The surface this binder covers is a patch of strands and loops on an OB domain-containing protein from Actinomycetes, where aromatic and aliphatic side chains lie among polar and charged ones. The binder is a helical miniprotein of 84 residues. All structures and binding outcomes here are computed predictions, and none comes from an experiment.

Target sequence: MTDDDATTPLPLVRVREVLDGDVPDGTHVVAHGTLEDVTVKTNQQTGQWAMGRLVDGNDSIDFWMFPRAFARTGRSCVETAGPIAATACVSGPPERTALIINSIERIEPHP

Starting binder: QFFSLAKFLNKKSLKEFSKGFNKLFGEADDIEQLKKKVKKLLKFFAKKNKKVKKFVRGLPDSYIIIFIDDFLEYEDEKYEKLEQ

In silico complex, binder last:
């Protein structure tokens, strides 16, 4: 049962699970990791958007942040060093799977 | 994927497609809604062009992100020329 129920919290997944094909295309998830290789694109017609990699331990996956999500998130937040929690949708064929990130939150280190 | 489609559109149609796509991409919150809207845009052009229709039928839903990536690369090159 993998439907997107509004009364159910999004599943927390590991990047490895997504890469292994355990999380179907179209599934909304939360993934933890660090954003690396972030590129911010600027287009007069669409505004700003971002792409890069989400790194979870030894695993990494491409991410995209579309213009409306980027506008809500802000460039400084997308370029934040350290761990984040990404709310995202899995997209792409098995050989080119990516996360479409809708929002991120900084994960504060704690004892 | 987009580059294959571009071969079937004349200059005017390509400009219209780009305008429509950029609006959809700029408004996107969710890839699933974007996929649906992009398919709708493609079907609009397919009604007038059998080659586009065949392209749309052969485009799996999971490959739409690759189509989007191709288009955005195309737009970057075109946009840079317009800016001079």
């Amino acid at each position: 049962m993998t439907d997107d129920d509004a009364t159910t919290p999004l599943p927390l997944v590991r990047v490895r699970e997504v890469l292994d094909g355990d999380v179907p295309d179209g599934t909304h998830v939360v993934a933890h990791g660090t954003l690396e290789d972030v590129t911010v694109k600027t287009n007069q017609q669409t505004g700003q958007w971002a792409m890069g990699r989400l790194v979870d331990g030894n695993d990494s996956i491409d991410f995209w942040m579309f213009p409306r999500a980027f506008a809500r998130t802000g460039r400084s937040c997308v370029e934040t060093a350290g761990p984040i929690a990404a709310t995202a949708c899995v997209s792409g064929p098995p050989e080119r799977t990516a996360l479409i990130i809708n929002s991120i939150e900084r994960i504060e280190p704690h004892p | 994927q987009f580059f294959s489609l571009a071969k079937f559109l004349n200059k005017k149609s390509l400009k219209e497609f780009s305008k429509g796509f950029n609006k959809l991409f700029g408004e996107a919150d969710d890839i699933e809604q974007l996929k649906k809207k992009v398919k709708k845009l493609l079907k609009f052009f397919a009604k007038k062009n059998k080659k586009v229709k065949k392209f749309v039928r052969g485009l799996p839903d999971s490959y739409i992100i690759i189509f989007i990536d191709d288009f955005l690369e195309y737009e970057d090159e075109k946009y840079e020329k317009l800016e001079q």

Mutations are always in the binder, and each variant is made from the running best, initially the starting design.

## Positions 22 and 31

Binder N22 hydrogen-bonds to target Q45 and touches T46, while I31 rests on target F66, C89 and I100. What does N22S+I31V do?

Predicted affinity is about the same, so the starting design stays. S22 keeps the hydrogen bond and V31 keeps all three partners, which probably explains why the smaller side chains are tolerated.

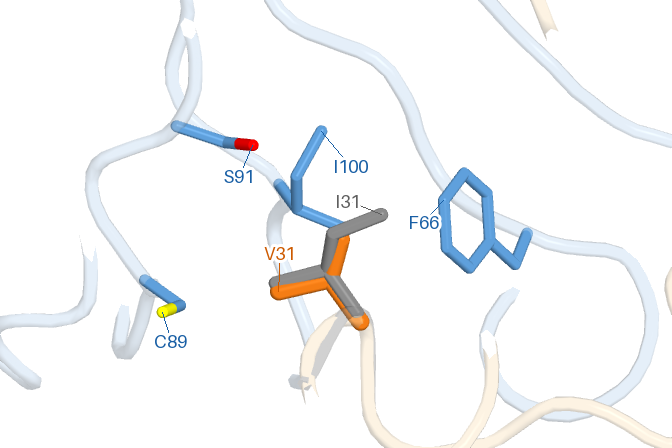
I31V beside target F66, C89 and I100, with the old side chain gray, the new one orange and target residues blue. Each close-up shows one of several predicted models, with close polar atoms joined by dashes; some don't hold up in repeat predictions, and the text doesn't count them.

## Positions 27, 65 and 76

The backbone of E27 bonds to target R68, I65 touches target W64, and D76 forms a salt bridge with target K41. How does E27L+I65V+D76N fare?

It is a poorer predicted binder. The backbone bond survives, V65 adds target S91, and N76 hydrogen-bonds to K41. Two salt bridges disappear, to K41 and from binder D29 to target R72, but neither is isolated as the cause.

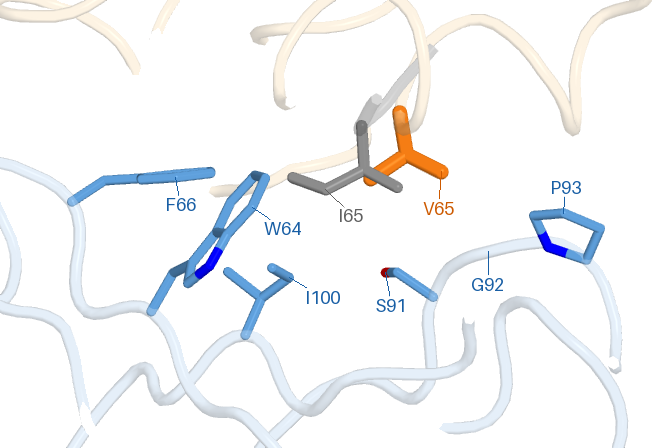
I65V near target W64, F66 and S91.

## Positions 72, 75 and 79

L72 lies against target W49 and W64, E75 has no lasting contact, and Y79 meets target Q44. What follows from L72E+E75R+Y79R?

Predicted affinity falls. E72 hydrogen-bonds to target N43 but leaves W64, and both arginines only graze the target. A charge beside tryptophan may be costly, as may losing the tyrosine's packing.

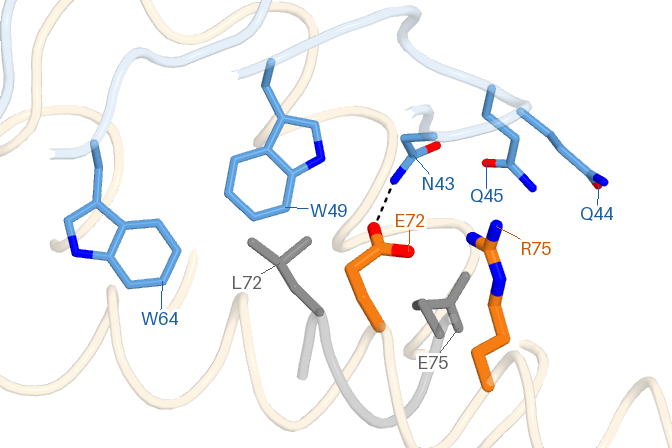
L72E+E75R near target N43, W49 and W64.

## Positions 66, 69 and 72

I66 touches target P93 and R96, D69 touches target W64, and L72 spans both tryptophans. Where does I66V+D69V+L72I lead?

The modelled interface improves, and this becomes the running best. Both valines keep their predecessors' partners, while I72 keeps only W49. New contacts link binder K35, D70 and E73 to target S91, R96 and W64, respectively. Valine plausibly suits the W64 ring better than aspartate, although the three mutations cannot be separated.

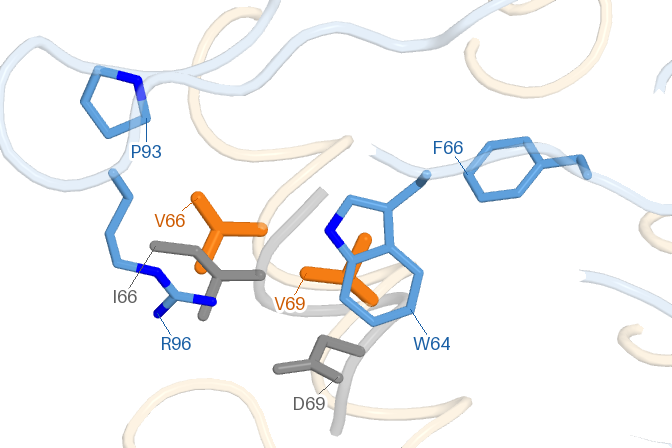
I66V+D69V with target W64, P93 and R96.

## Position 66

V66 sits against target P93 and R96. Does V66T, similar in shape but carrying a hydroxyl, make a difference?

The variant is predicted to bind more weakly. T66 keeps R96 but loses P93, and binder K35 loses its bond to target S91. The proline ring probably prefers a nonpolar neighbour.

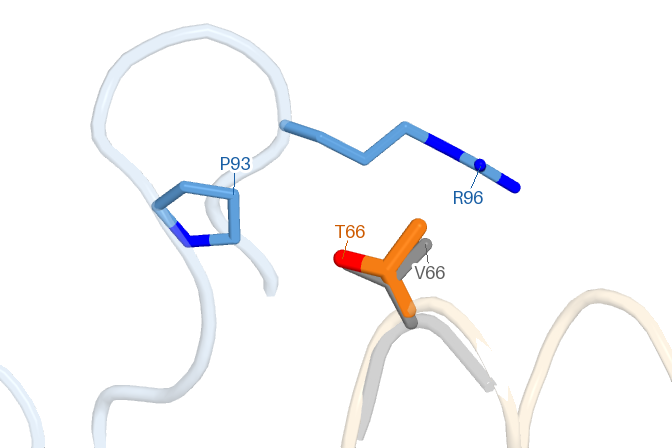
V66T beside target P93 and R96.

## Positions 31 and 76

I31 contacts target F66, C89 and I100, and D76 pairs with target K41. What comes of I31V+D76E?

Predicted affinity hardly moves, and the running best stands. V31 loses F66, while E76 touches K41 and target W49 without a salt bridge. That bridge may be dispensable, or the added packing may compensate.

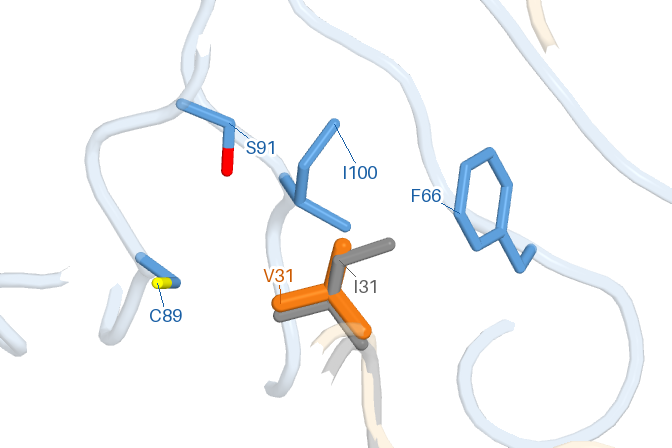
I31V among target F66, C89, S91 and I100.

## Positions 26, 31 and 72

Binder G26 brushes target T46, P67 and R68, I31 occupies the patch around target C89, and I72 touches target W49. What happens with G26Q+I31V+I72F?

Predicted affinity is much lower. Q26 bonds to target Q45 and R68, and F72 spreads onto target F66 and P67, while binder F25 loses W49 and P67. The larger residues may crowd F25 out of its seat.

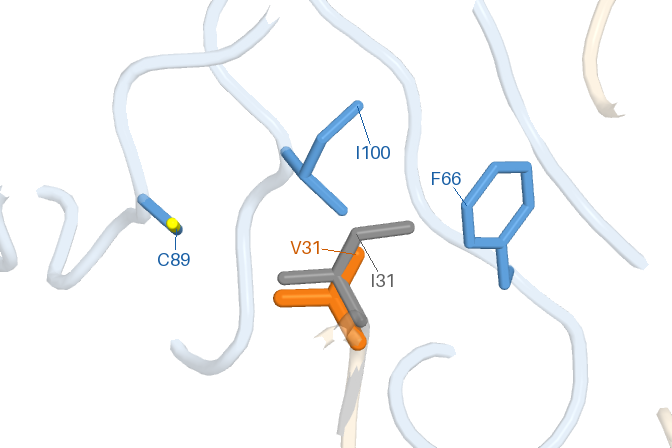
I31V against target F66, C89 and I100.

## Position 31

I31 lies on target F66, C89 and I100. How does this patch respond to the much larger ring of I31W?

Predicted binding is essentially unchanged, and isoleucine stays. W31 keeps those partners and adds target S91, while binder K35 loses its bond there. The site seems to have room for bulk without rewarding it.

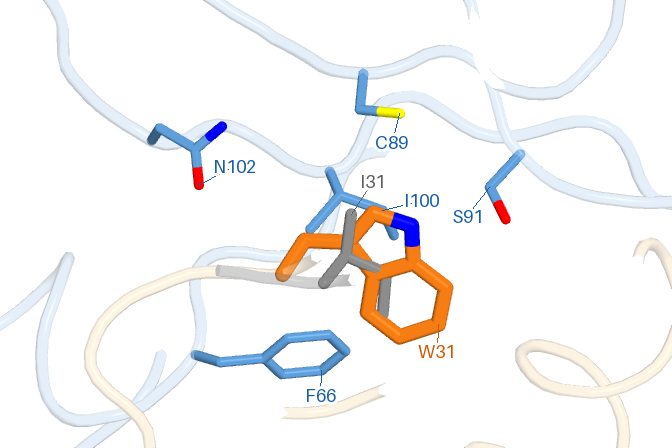
I31W with target F66, C89, S91 and I100.

## Positions 25, 29 and 68

F25 nestles among target T46, W49, F66 and P67, D29 pairs with target R68, and I68 skims F66. What is the effect of F25Y+D29L+I68Q?

The modelled interface deteriorates sharply. The binder cannot be placed reliably, so no contacts explain the result. One possibility is that the tyrosine hydroxyl fits badly in a largely nonpolar site.

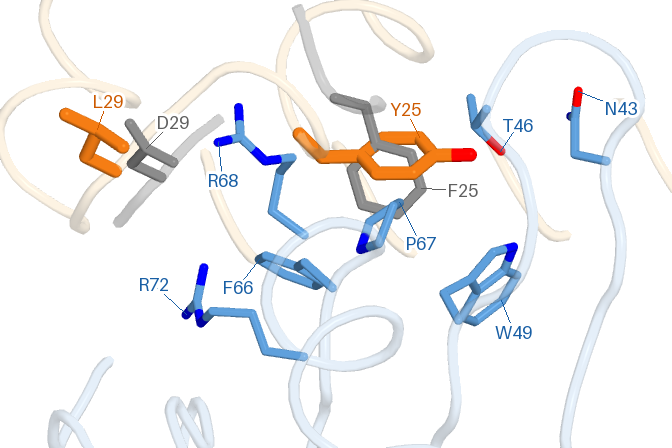
F25Y+D29L, laid onto the earlier design's pose, near target W49, F66, P67 and R68.

## Positions 29 and 68

With D29 bridging to target R68 and binder I68 just reaching target F66, what does D29E+I68L bring?

Predicted affinity is lower. E29 pairs with both target R68 and R72, L68 has no stable contact, and binder K35 lets go of target S91. The contacts leave the cause unclear, but an extra salt bridge evidently guarantees nothing.

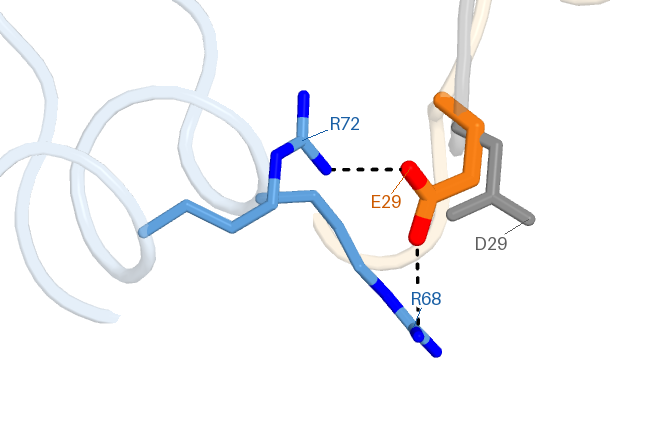
D29E beside target R68 and R72.

## Positions 25, 26 and 31

Binder F25 and G26 sit by target T46 and P67, and both F25 and I31 touch target F66. How does F25L+G26D+I31L compare?

It is a far poorer predicted binder, with no trustworthy placement on the target. Losing the aromatic ring, or adding a side chain where glycine had none, could each be responsible.

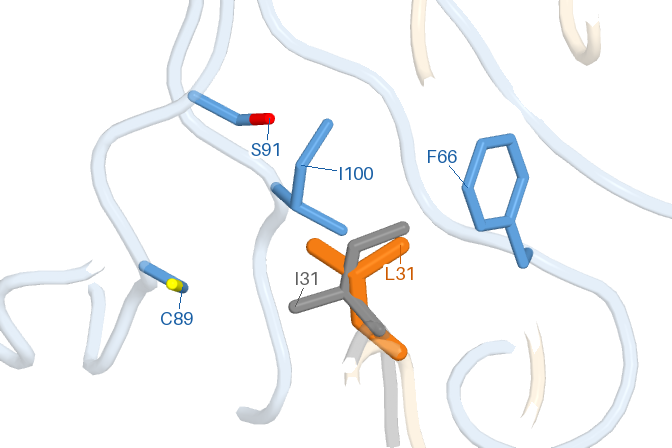
I31L near target F66, C89 and I100.

## Positions 31 and 65

I31 and I65 both touch target F66 and I100 in the running best, and I65 also meets target S91. Which way does I31V+I65T go?

Predicted affinity rises, and both mutations are carried forward. T65 hydrogen-bonds to S91 and touches target G92, while V31 covers target F66, C89, S91 and I100. Since I31V appeared in two neutral variants, the pairing of hydroxyls is the likelier cause, though I65T is not tested alone.

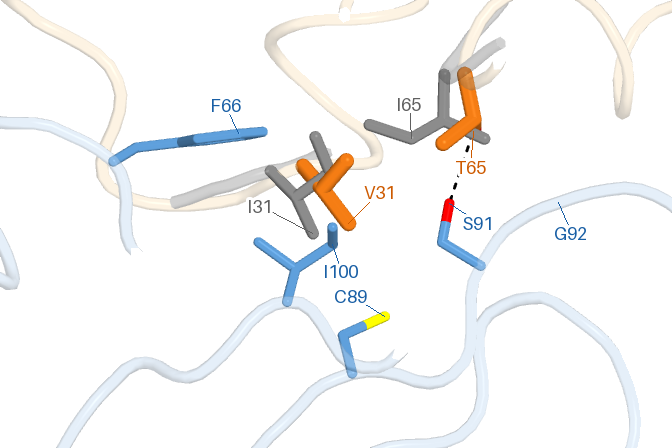
I31V+I65T with target F66, S91, G92 and I100.

## Positions 62, 76 and 83

S62 touches target P93, D76 pairs with target K41, and E83 has no regular partner. What results from S62E+D76E+E83F?

The design is predicted to bind more weakly. E62 keeps P93, E76 trades K41 for target N43 and W49, and F83 finds no partner. D76E was tolerated earlier, so repulsion between E62 and target D25, or an exposed phenylalanine, may matter more.

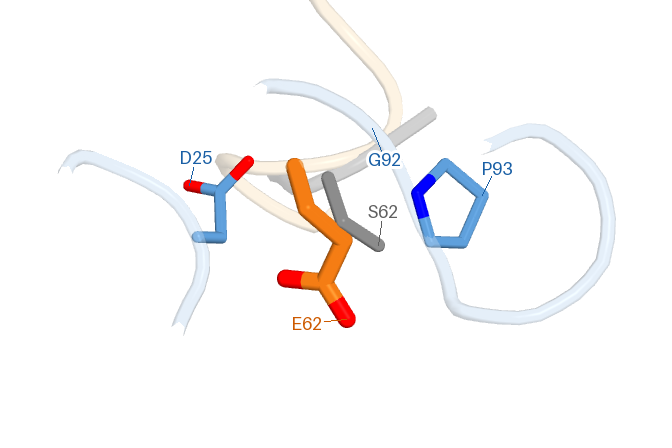
S62E near target D25, G92 and P93.

## Positions 29, 32 and 76

D29 now pairs with target R68 and R72, E32 sits near the like-charged target D25, and D76 pairs with target K41. What if D29S+E32S+D76Y removes all three charges?

Predicted affinity stays about level, and the variant is not kept. S29 scarcely reaches R68, S32 has no lasting contact, and Y76 leans on target W49. Relief of repulsion and new packing may offset the lost salt bridges.

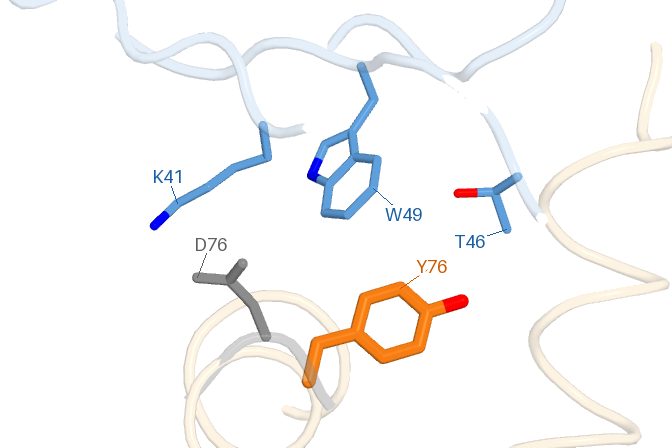
D76Y with target K41, T46 and W49.

## Positions 62 and 65

S62 touches target P93, while T65 bonds to target S91 and fits against S91 and G92. How does S62V+T65S turn out?

The modelled interface deteriorates. V62 contacts target D25, G92 and P93, and S65 keeps the hydrogen bond but loses the packing. Threonine's methyl group may matter, or valine may sit poorly beside the charged D25.

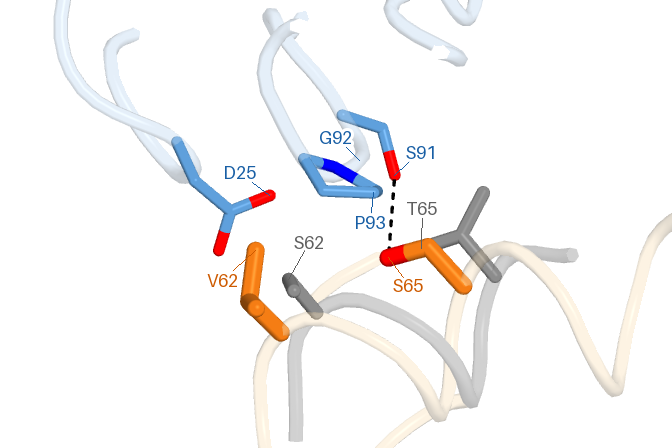
S62V+T65S beside target D25, S91, G92 and P93.

## Positions 25, 63 and 80

F25 touches target T46, W49, F66 and P67, Y63 meets target P93 and bonds to E95, and E80 pairs with target K41. What does F25L+Y63L+E80F yield?

Predicted affinity falls steeply. L25 retains only T46, L63 loses the hydrogen bond, and F80 makes no stable contact. Every large drop has involved replacing or displacing F25, which suggests an anchoring role, although other mutations were always present.

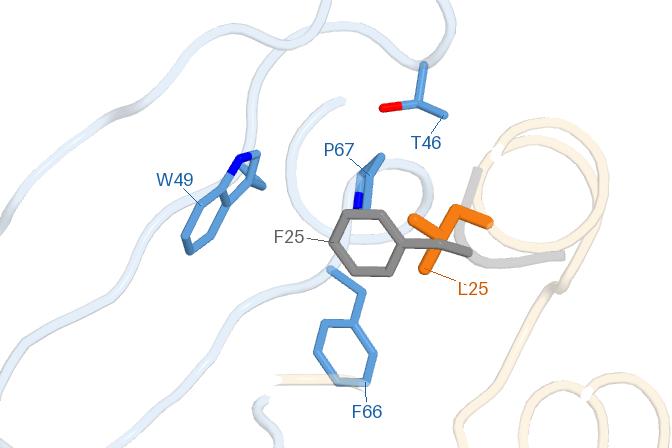
F25L among target T46, W49, F66 and P67.

## Position 32

Binder E32 lies close to target D25, another acid. What changes with E32N?

The variant is predicted to bind more tightly and becomes the running best. N32 rests against target G26 and hydrogen-bonds to its backbone, and binder D30 gains a bond to target H28. The neutral amide probably both relieves repulsion and supplies a well-placed polar partner.

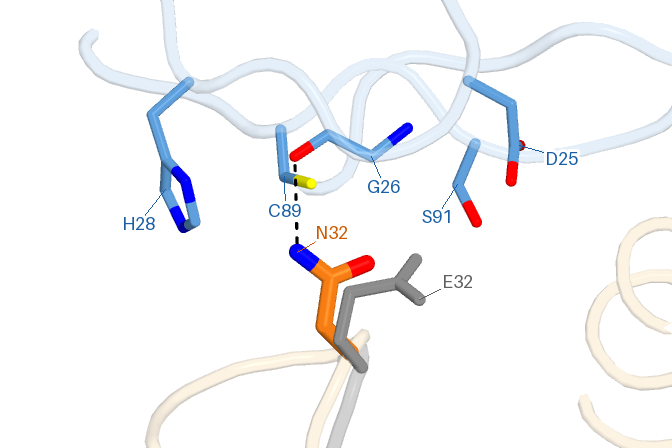
E32N near target D25, G26 and H28.

## What the target wants

The best design overall carries I31V+E32N+I65T+I66V+D69V+L72I. It is a far better predicted binder than the start, and its interface is modelled with confidence.

Final binder: QFFSLAKFLNKKSLKEFSKGFNKLFGEADDVNQLKKKVKKLLKFFAKKNKKVKKFVRGLPDSYITVFIVDFIEYEDEKYEKLEQ

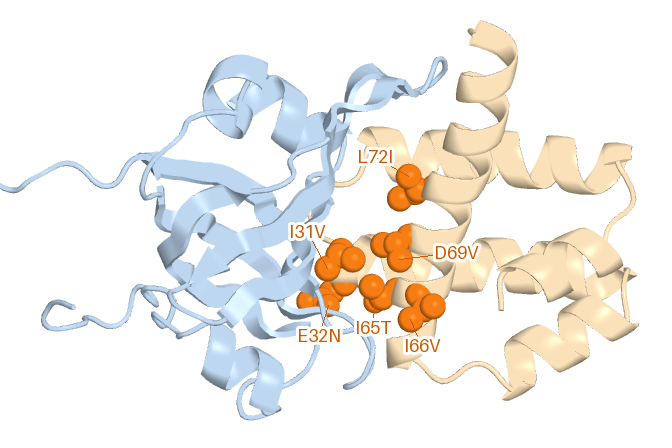
The final complex, with the target pale blue, the binder pale orange and side chains that differ from the start as orange spheres.

The predictions favor a nonpolar core: binder F25 against target W49, F66 and P67, with V66, V69 and I72 on target P93, W64 and W49, respectively. Binder position 31 accepts hydrophobic residues of quite different sizes.

Around that core, they favor well-fitted polar groups: T65 at target S91, N32 at the backbone of target G26, and Y63 at target E95. Binder acids pair with target K41, R68, R72 and R96, though the bridges to the first three appear negotiable.

They disfavor a polar threonine at binder position 66 and an acid facing target D25. On the less direct evidence of combined mutations, they also argue against replacing F25, crowding it from binder positions 26 or 72, or putting a charge at 72.